Client: The target is a DUF2493 domain-containing protein, possibly one domain of it, and the site is a mostly helical surface. The binder is a nanobody, numbered sequentially along its chain.

Target sequence: MKIAVIGSRTFDDAKFLSETLDAHNISLLISGGASGADALAEQYAHQKGVKTHIIKPDYKRFGRGATFVRNKEIVLSSEMLIAFWDGKSKGTQYTIEMARTHNVKVQVKYF

Starting binder: QVQLVESGGGLVQPGRSLRLSCAASGYPLPIFLMAWYRQAPGKQRELVASIIISGSADYADSVKGRFTISRDNGKNTVYLQMNSLKPEDTAVYYCNVDFTEYWGQGTQVTVSS

Predicted complex (target, then binder):
């Protein structure tokens, strides 16, 4: 299953992330290359030998909206989205809404 | 290549209505969020209203109850129905897609006696 991981740059619970991801059969892990949840997911994939696809923002093309557009690409590339969300971040909220709109399976993990 | 074309502005008296529209082209689909901003002379551009692809909308406090944002997803077009217009609404109105730095020329709205 192609699984995207998103979440706050402040997320730092590697154990919680590992336990969450261990419940899935992951053929490709997709992330945004940011700190926090993204970095921990990439570390998990490296340790487990899972292939990764890192999608970074294109600030030259999209300016201040680059992360929003990048998150759209992450969602459209995935079969499932796992979001580690503080319940407050608007960027994460919009990404969850994008996934639901495109019938991408969503799992929200609050912290 | 990305084009945002705003229209529907004009000079109107206070209390009257205008309907703005904006068509987007050349942008990678789908467009999840469409928005209206405005910029009065000497002010920073401010968000007025936004609408996501599902139809859920948000408004600045200054326009709640008077303005209505809507969209036609098949035409990649966003609308702003502006009722009970006030002199404070005088500005150039711009649409935006997905919070990017693409901007059109805007459409002037002037509310004056």
């Amino acid at each position: 299953m192609k699984i995207a991981v998103i979440g706050s740059r402040t997320f730092d619970d590697a154990k919680f992330l590992s336990e969450t991801l261990d419940a899935h059969n992951i053929s490709l892990l997709i992330s945004g290359g940011a700190s926090g949840a993204d970095a921990l997911a990439e570390q998990y994939a490296h340790q487990k030998g899972v292939k990764t696809h890192i999608i970074k923002p294109d600030y030259k093309r999209f300016g201040r909206g680059a992360t929003f557009v990048r998150n759209k690409e992450i969602v459209l590339s995935s079969e499932m989205l796992i979001a580690f969300w503080d319940g407050k971040s608007k960027g994460t909220q919009y990404t969850i809404e994008m996934a639901r709109t495109h019938n991408v399976k969503v799992q929200v993990k609050y912290f | 290549q990305v084009q945002l074309v705003e229209s529907g502005g004009g000079l109107v008296q206070p209390g009257r209505s205008l309907r703005l529209s904006c068509a987007a082209s050349g942008y990678p689909l789908p467009i999840f969020l469409m928005a209206w901003y405005r910029q009065a002379p000497g002010k920073q551009r401010e968000l007025v209203a936004s609408i996501i692809i599902s139809g859920s909308a948000d408004y600045a406090d200054s326009v709640k109850g008077r303005f209505t944002i809507s969209r036609d997803n098949g035409k990649n077009t966003v609308y702003l129905q502006m009722n009970s217009l006030k002199p404070e609404d005088t500005a150039v109105y711009y649409c935006n897609v997905d919070f990017t730095e693409y901007w059109g020329q805007g459409t002037q709205v002037t509310v004056s006696s």

How do they meet?

Consultant: Every structure and binding effect here is computed rather than measured. The binder's CDR3 loop lies along target Arg61 to Gly65 and reaches Phe68, Lys72 and Tyr94. CDR1 shares much of that surface, while CDR2 rests on target Tyr94 and Thr101. Each design is compared with the baseline, the best so far.

Client: Does Leu29Tyr/Phe99Tyr/Glu101Asp outperform the starting baseline?

Consultant: No, it is predicted to underperform. Binder Leu29 has no stable contact, Glu101 forms a salt bridge with target Arg64, and Phe99 rests on target Phe68 and Tyr94. An added hydroxyl may suit that aromatic patch poorly, but no reliable pose emerges to separate the edits.

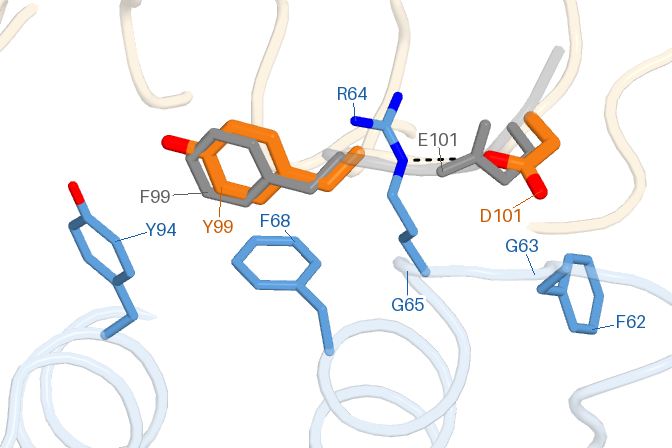
Phe99Tyr/Glu101Asp near target Arg64, Phe68 and Tyr94, with old side chains gray, new ones orange and target residues blue. Dashes in these pictures mark polar contacts in a single prediction; some don't hold up in repeat predictions, and the text doesn't count them.

Client: Is Tyr27Leu/Asp98Tyr/Tyr102Ala an improvement?

Consultant: No, a large predicted step backward. Binder Tyr27 and Tyr102 lie against target Phe62, and Asp98 pairs with target Lys72. The design removes both rings and the charge, and cannot be placed with confidence.

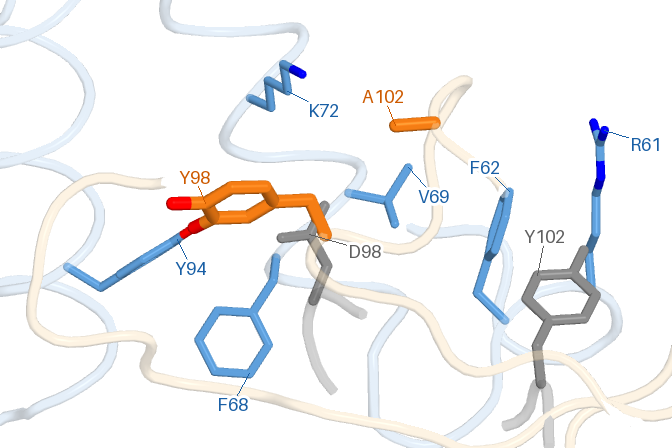
Asp98Tyr/Tyr102Ala near target Arg61, Phe62, Phe68 and Lys72.

Client: How does Asp98Tyr/Tyr102His change engagement?

Consultant: It greatly weakens predicted engagement. Keeping binder Tyr27 and a ring at 102 still leaves the pose uncertain. Suspicion falls on Asp98Tyr, which cannot form the salt bridge to target Lys72, though this pair does not isolate it.

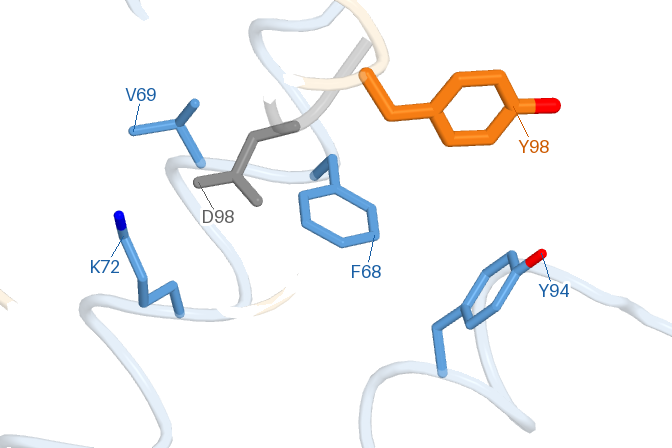
Asp98Tyr laid onto the earlier pose, near target Phe68 and Lys72.

Client: With Pro30Gln, would the binder hold more firmly?

Consultant: No, less firmly, as modelled. Binder Pro30 touches target His102, and its backbone hydrogen-bonds to target Lys72. Glutamine gives no dependable pose; proline's rigidity may keep the loop shaped for that bond.

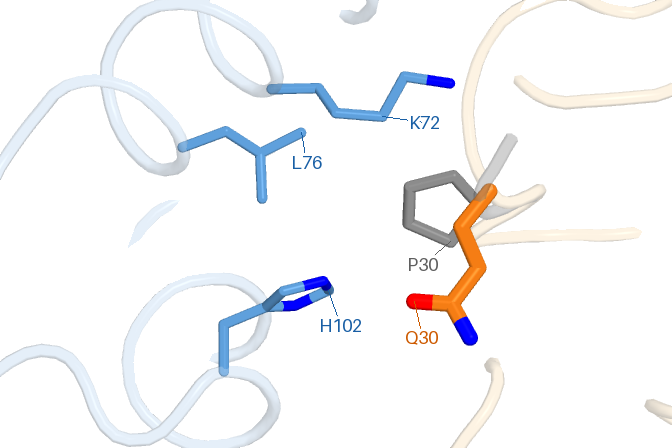
Pro30Gln laid onto the earlier pose, near target Lys72, Leu76 and His102.

Client: Would Leu33Ile/Asn96Glu make binding worse or better?

Consultant: Worse, by prediction. Binder Leu33 sits against target Phe68 and Tyr94, while Asn96 has no lasting contact. Branching nearer the backbone could spoil the fit at 33, but with two edits and an unresolved pose, the cause stays open.

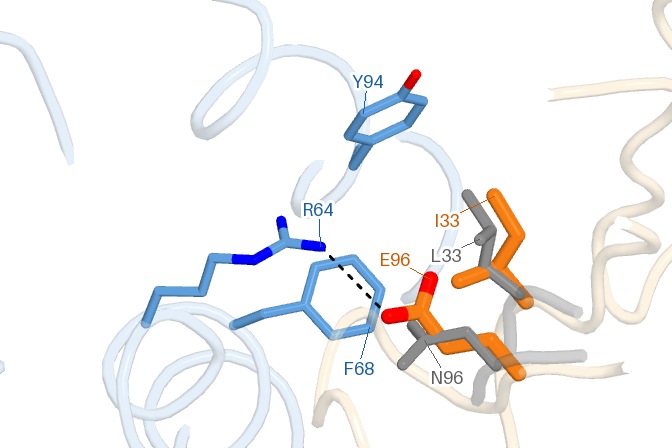
Leu33Ile/Asn96Glu near target Arg64, Phe68 and Tyr94.

Client: Judge Asp58Glu/Glu101Asp: does binding drop?

Consultant: No, predicted binding climbs, and this becomes the baseline. Binder position 58, previously unengaged, gains a salt bridge to target Lys90, plausibly through glutamate's longer reach in this pose. Binder Asp101 loses some packing on target Arg64 but keeps that salt bridge and its backbone bond to target Phe62. Binder Pro28 also settles against target Arg61 and Phe62, and Leu29 against target Lys72. Neither edit earns sole credit.

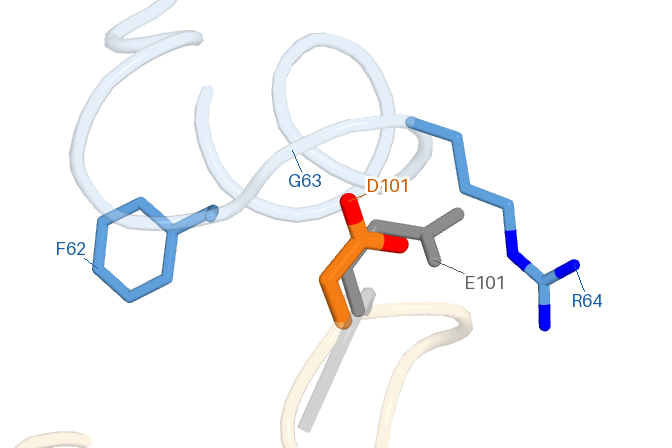
Glu101Asp near target Phe62, Gly63 and Arg64.

Client: Does Glu58Leu outperform this baseline?

Consultant: No, it is predicted to underperform. The salt bridge to target Lys90 disappears, and leucine only grazes target Tyr94. This position seems to benefit more from charge than from hydrophobic bulk.

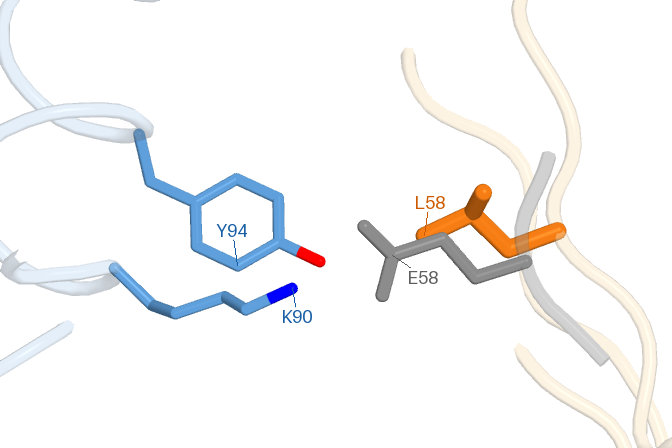
Glu58Leu near target Lys90 and Tyr94.

Client: Is Asp98Tyr alone an improvement?

Consultant: No, a large step backward in predicted binding. Binder Asp98 fits against target Phe68 while pairing with Lys72; tyrosine yields no trustworthy pose. A small acid appears important here, and losing it could explain much of both earlier setbacks involving this edit.

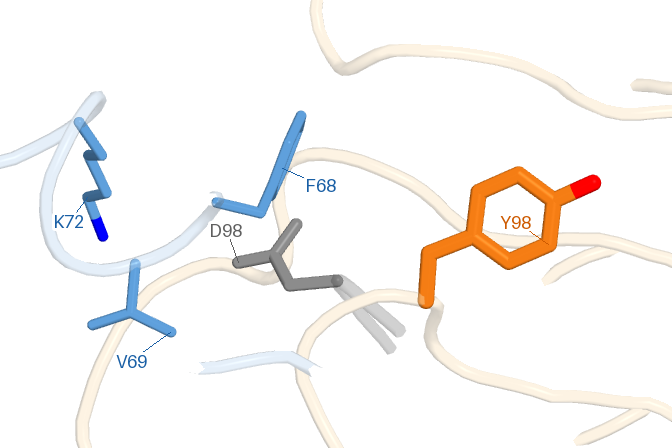
Asp98Tyr near target Phe68, Val69 and Lys72.

Client: How does Ile31Leu/Ser54Thr/Phe99Leu change engagement?

Consultant: It sharply weakens modelled engagement. In the baseline, binder Ile31 just brushes target Lys72 and Ser54 has no steady partner, whereas Phe99 meets target Phe68 and bonds backbone to backbone with Gly65. Losing the ring is a plausible cause, but the edits come together and the new pose is uncertain.

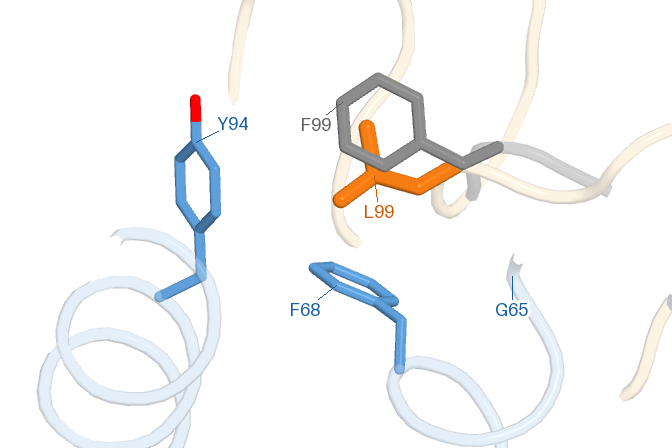
Phe99Leu near target Gly65, Phe68 and Tyr94.

Client: With Pro28Phe/Phe32Tyr, would the binder hold more firmly?

Consultant: No, far less firmly, by prediction. Binder Phe28 keeps proline's contacts with target Arg61 and Phe62. Binder Tyr32 stays on target Phe68 and Met98 and hydrogen-bonds to Glu97. However, binder Ile53 leaves target Thr101, and Glu58 loses target Lys90. The new hydrogen bond apparently fails to offset a poorer fit elsewhere.

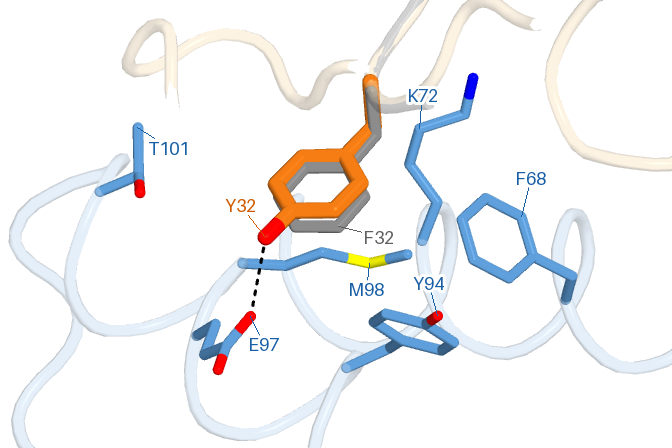
Phe32Tyr near target Phe68, Glu97 and Met98.

Client: Would Phe99Trp make binding worse or better?

Consultant: Much worse, as computed. Phenylalanine fits beside target Gly65 and Phe68, while tryptophan gives no convincing placement. Its larger ring may crowd the spot where the two backbones bond.

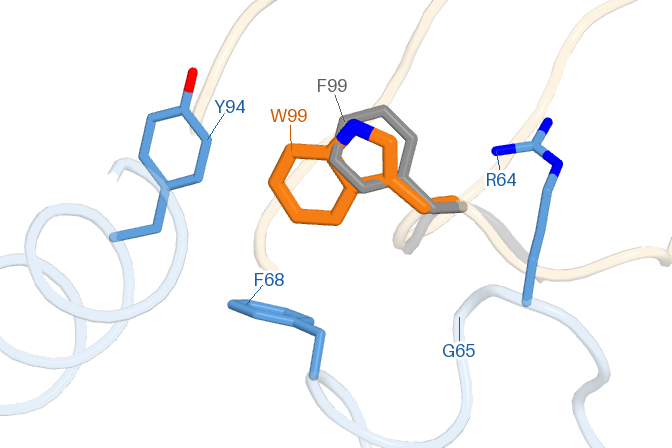
Phe99Trp near target Gly65, Phe68 and Tyr94.

Client: Judge Tyr27Leu/Leu33Val: does binding drop?

Consultant: Yes, predicted binding drops. Binder Leu27 rests on target Phe62, which tyrosine only skims, but the shorter Val33 keeps target Phe68 and loses Tyr94. Binder Glu58 also loses its salt bridge. These losses may outweigh added contacts with target Arg61 and Arg64.

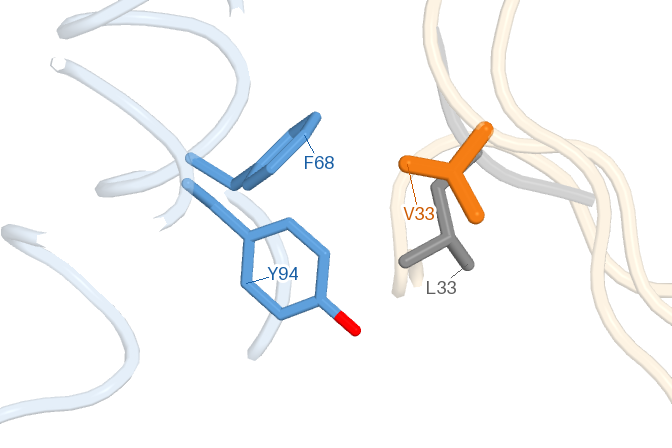
Leu33Val near target Phe68 and Tyr94.

Client: Does Leu29Phe/Glu58Asp/Phe99Tyr outperform the baseline?

Consultant: No, it is expected to underperform. The pose shifts, with binder Phe29 trading target Glu73 for Leu76 and binder Asp58 still reaching target Lys90. New polar contacts form, but binder Tyr99 lacks the backbone bond to target Gly65, Pro30 loses its bond to target Lys72, and Pro28 loses its packing. Those losses may explain the result, though no single edit can be blamed.

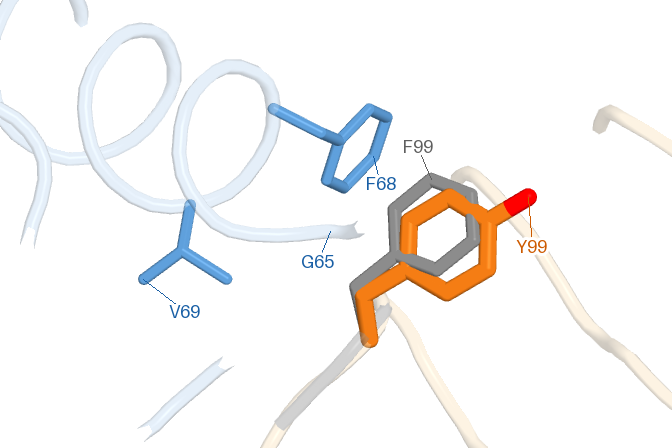
Phe99Tyr near target Gly65, Phe68 and Val69, with the old binder laid onto the new pose.

Client: Is Asn96Lys an improvement?

Consultant: No, a major predicted step backward. Binder Asn96 has no stable target contact and the lysine design has no clear pose, so contacts do not explain it. Repulsion from target Arg64 or a disturbed CDR3 shape is possible; the latter could also apply to Asn96Glu.

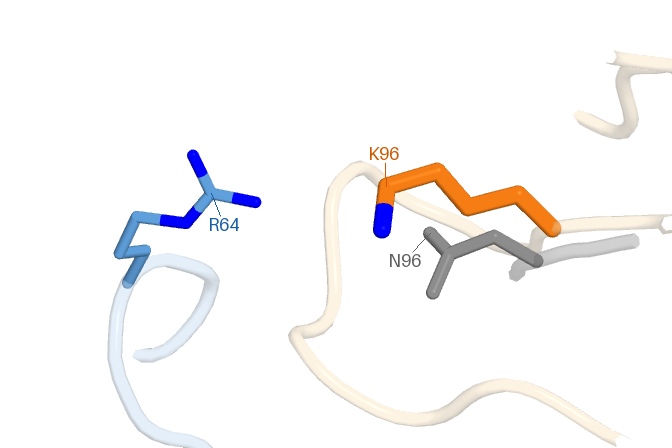
Asn96Lys near target Arg64.

Client: How does Ile52Thr change engagement?

Consultant: It strengthens predicted engagement and becomes the baseline. Threonine keeps isoleucine's contact with target Tyr94 and adds packing and a hydrogen bond to target Glu97. A side chain with both a methyl and a hydroxyl seems suited to this border between a ring and an acid.

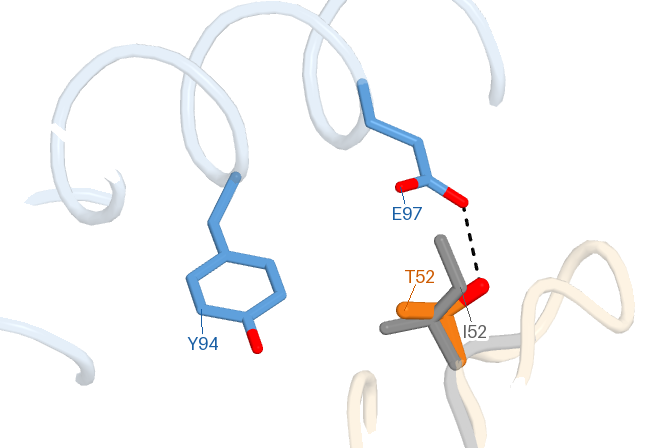
Ile52Thr near target Tyr94 and Glu97.

Client: With Thr52Ile/Ile53Pro/Ser54Asn, would the binder hold more firmly?

Consultant: Yes, far more firmly, as modelled, making this the baseline. Binder positions 52 and 54 give up hydrogen bonds to target Glu97, yet Ile52 lies against target Tyr94 and Glu97, and Pro53 keeps target Thr101. Binder Phe32 now reaches Thr101 too, and Asp101 bonds to the backbone of target Arg64. Proline may stiffen CDR2 in a favorable shape, but it is not tested alone, and the contacts hardly explain so large a gain.

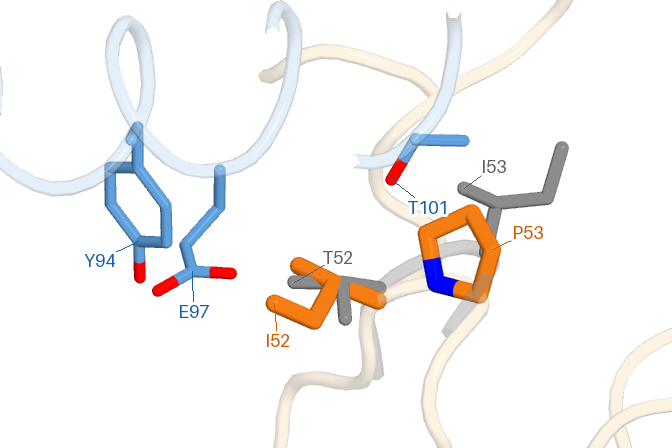
Thr52Ile/Ile53Pro near target Tyr94, Glu97 and Thr101.

Client: Which design is best overall?

Consultant: This last one, with a confidently modelled interface and far better predicted binding than the start. It carries Ile53Pro/Ser54Asn/Asp58Glu/Glu101Asp, with position 52 back to isoleucine.

Final binder: QVQLVESGGGLVQPGRSLRLSCAASGYPLPIFLMAWYRQAPGKQRELVASIIPNGSAEYADSVKGRFTISRDNGKNTVYLQMNSLKPEDTAVYYCNVDFTDYWGQGTQVTVSS

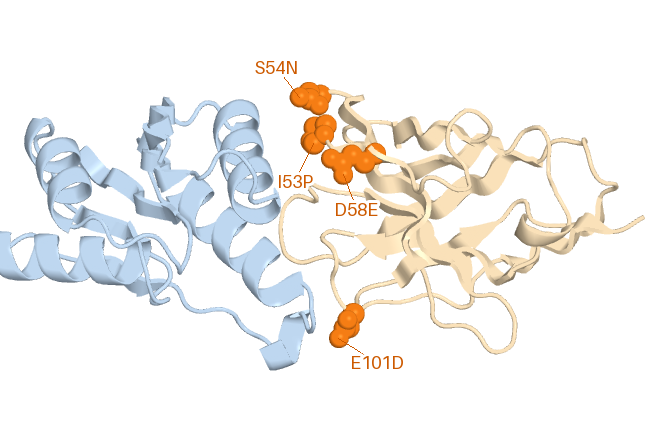
The final complex, target pale blue and binder pale orange, with side chains that differ from the start as orange spheres.

Client: What does this target want from a binder?

Consultant: The predictions favor a hydrophobic center, with binder Phe32, Leu33 and Phe99 around target Phe68, and Leu33, Ile52 and Phe99 on target Tyr94. Around it they favor acids: binder Glu58, Asp98 and Asp101 pair with target Lys90, Lys72 and Arg64, respectively. They also favor keeping the backbone bonds at binder 30, 99 and 101, proline at 30, and Tyr102 against target Phe62. In CDR2, threonine helps at 52, but Ile52, Pro53 and Asn54 together do much better.

On the binder, the predictions argue against tyrosine at 98, tryptophan at 99, lysine at 96, glutamine at 30 and leucine at 58. Other replacements at 33 and 99 also fare poorly, though only seen alongside other edits. Preserving the central packing and salt bridges appears to matter more than adding hydrogen bonds.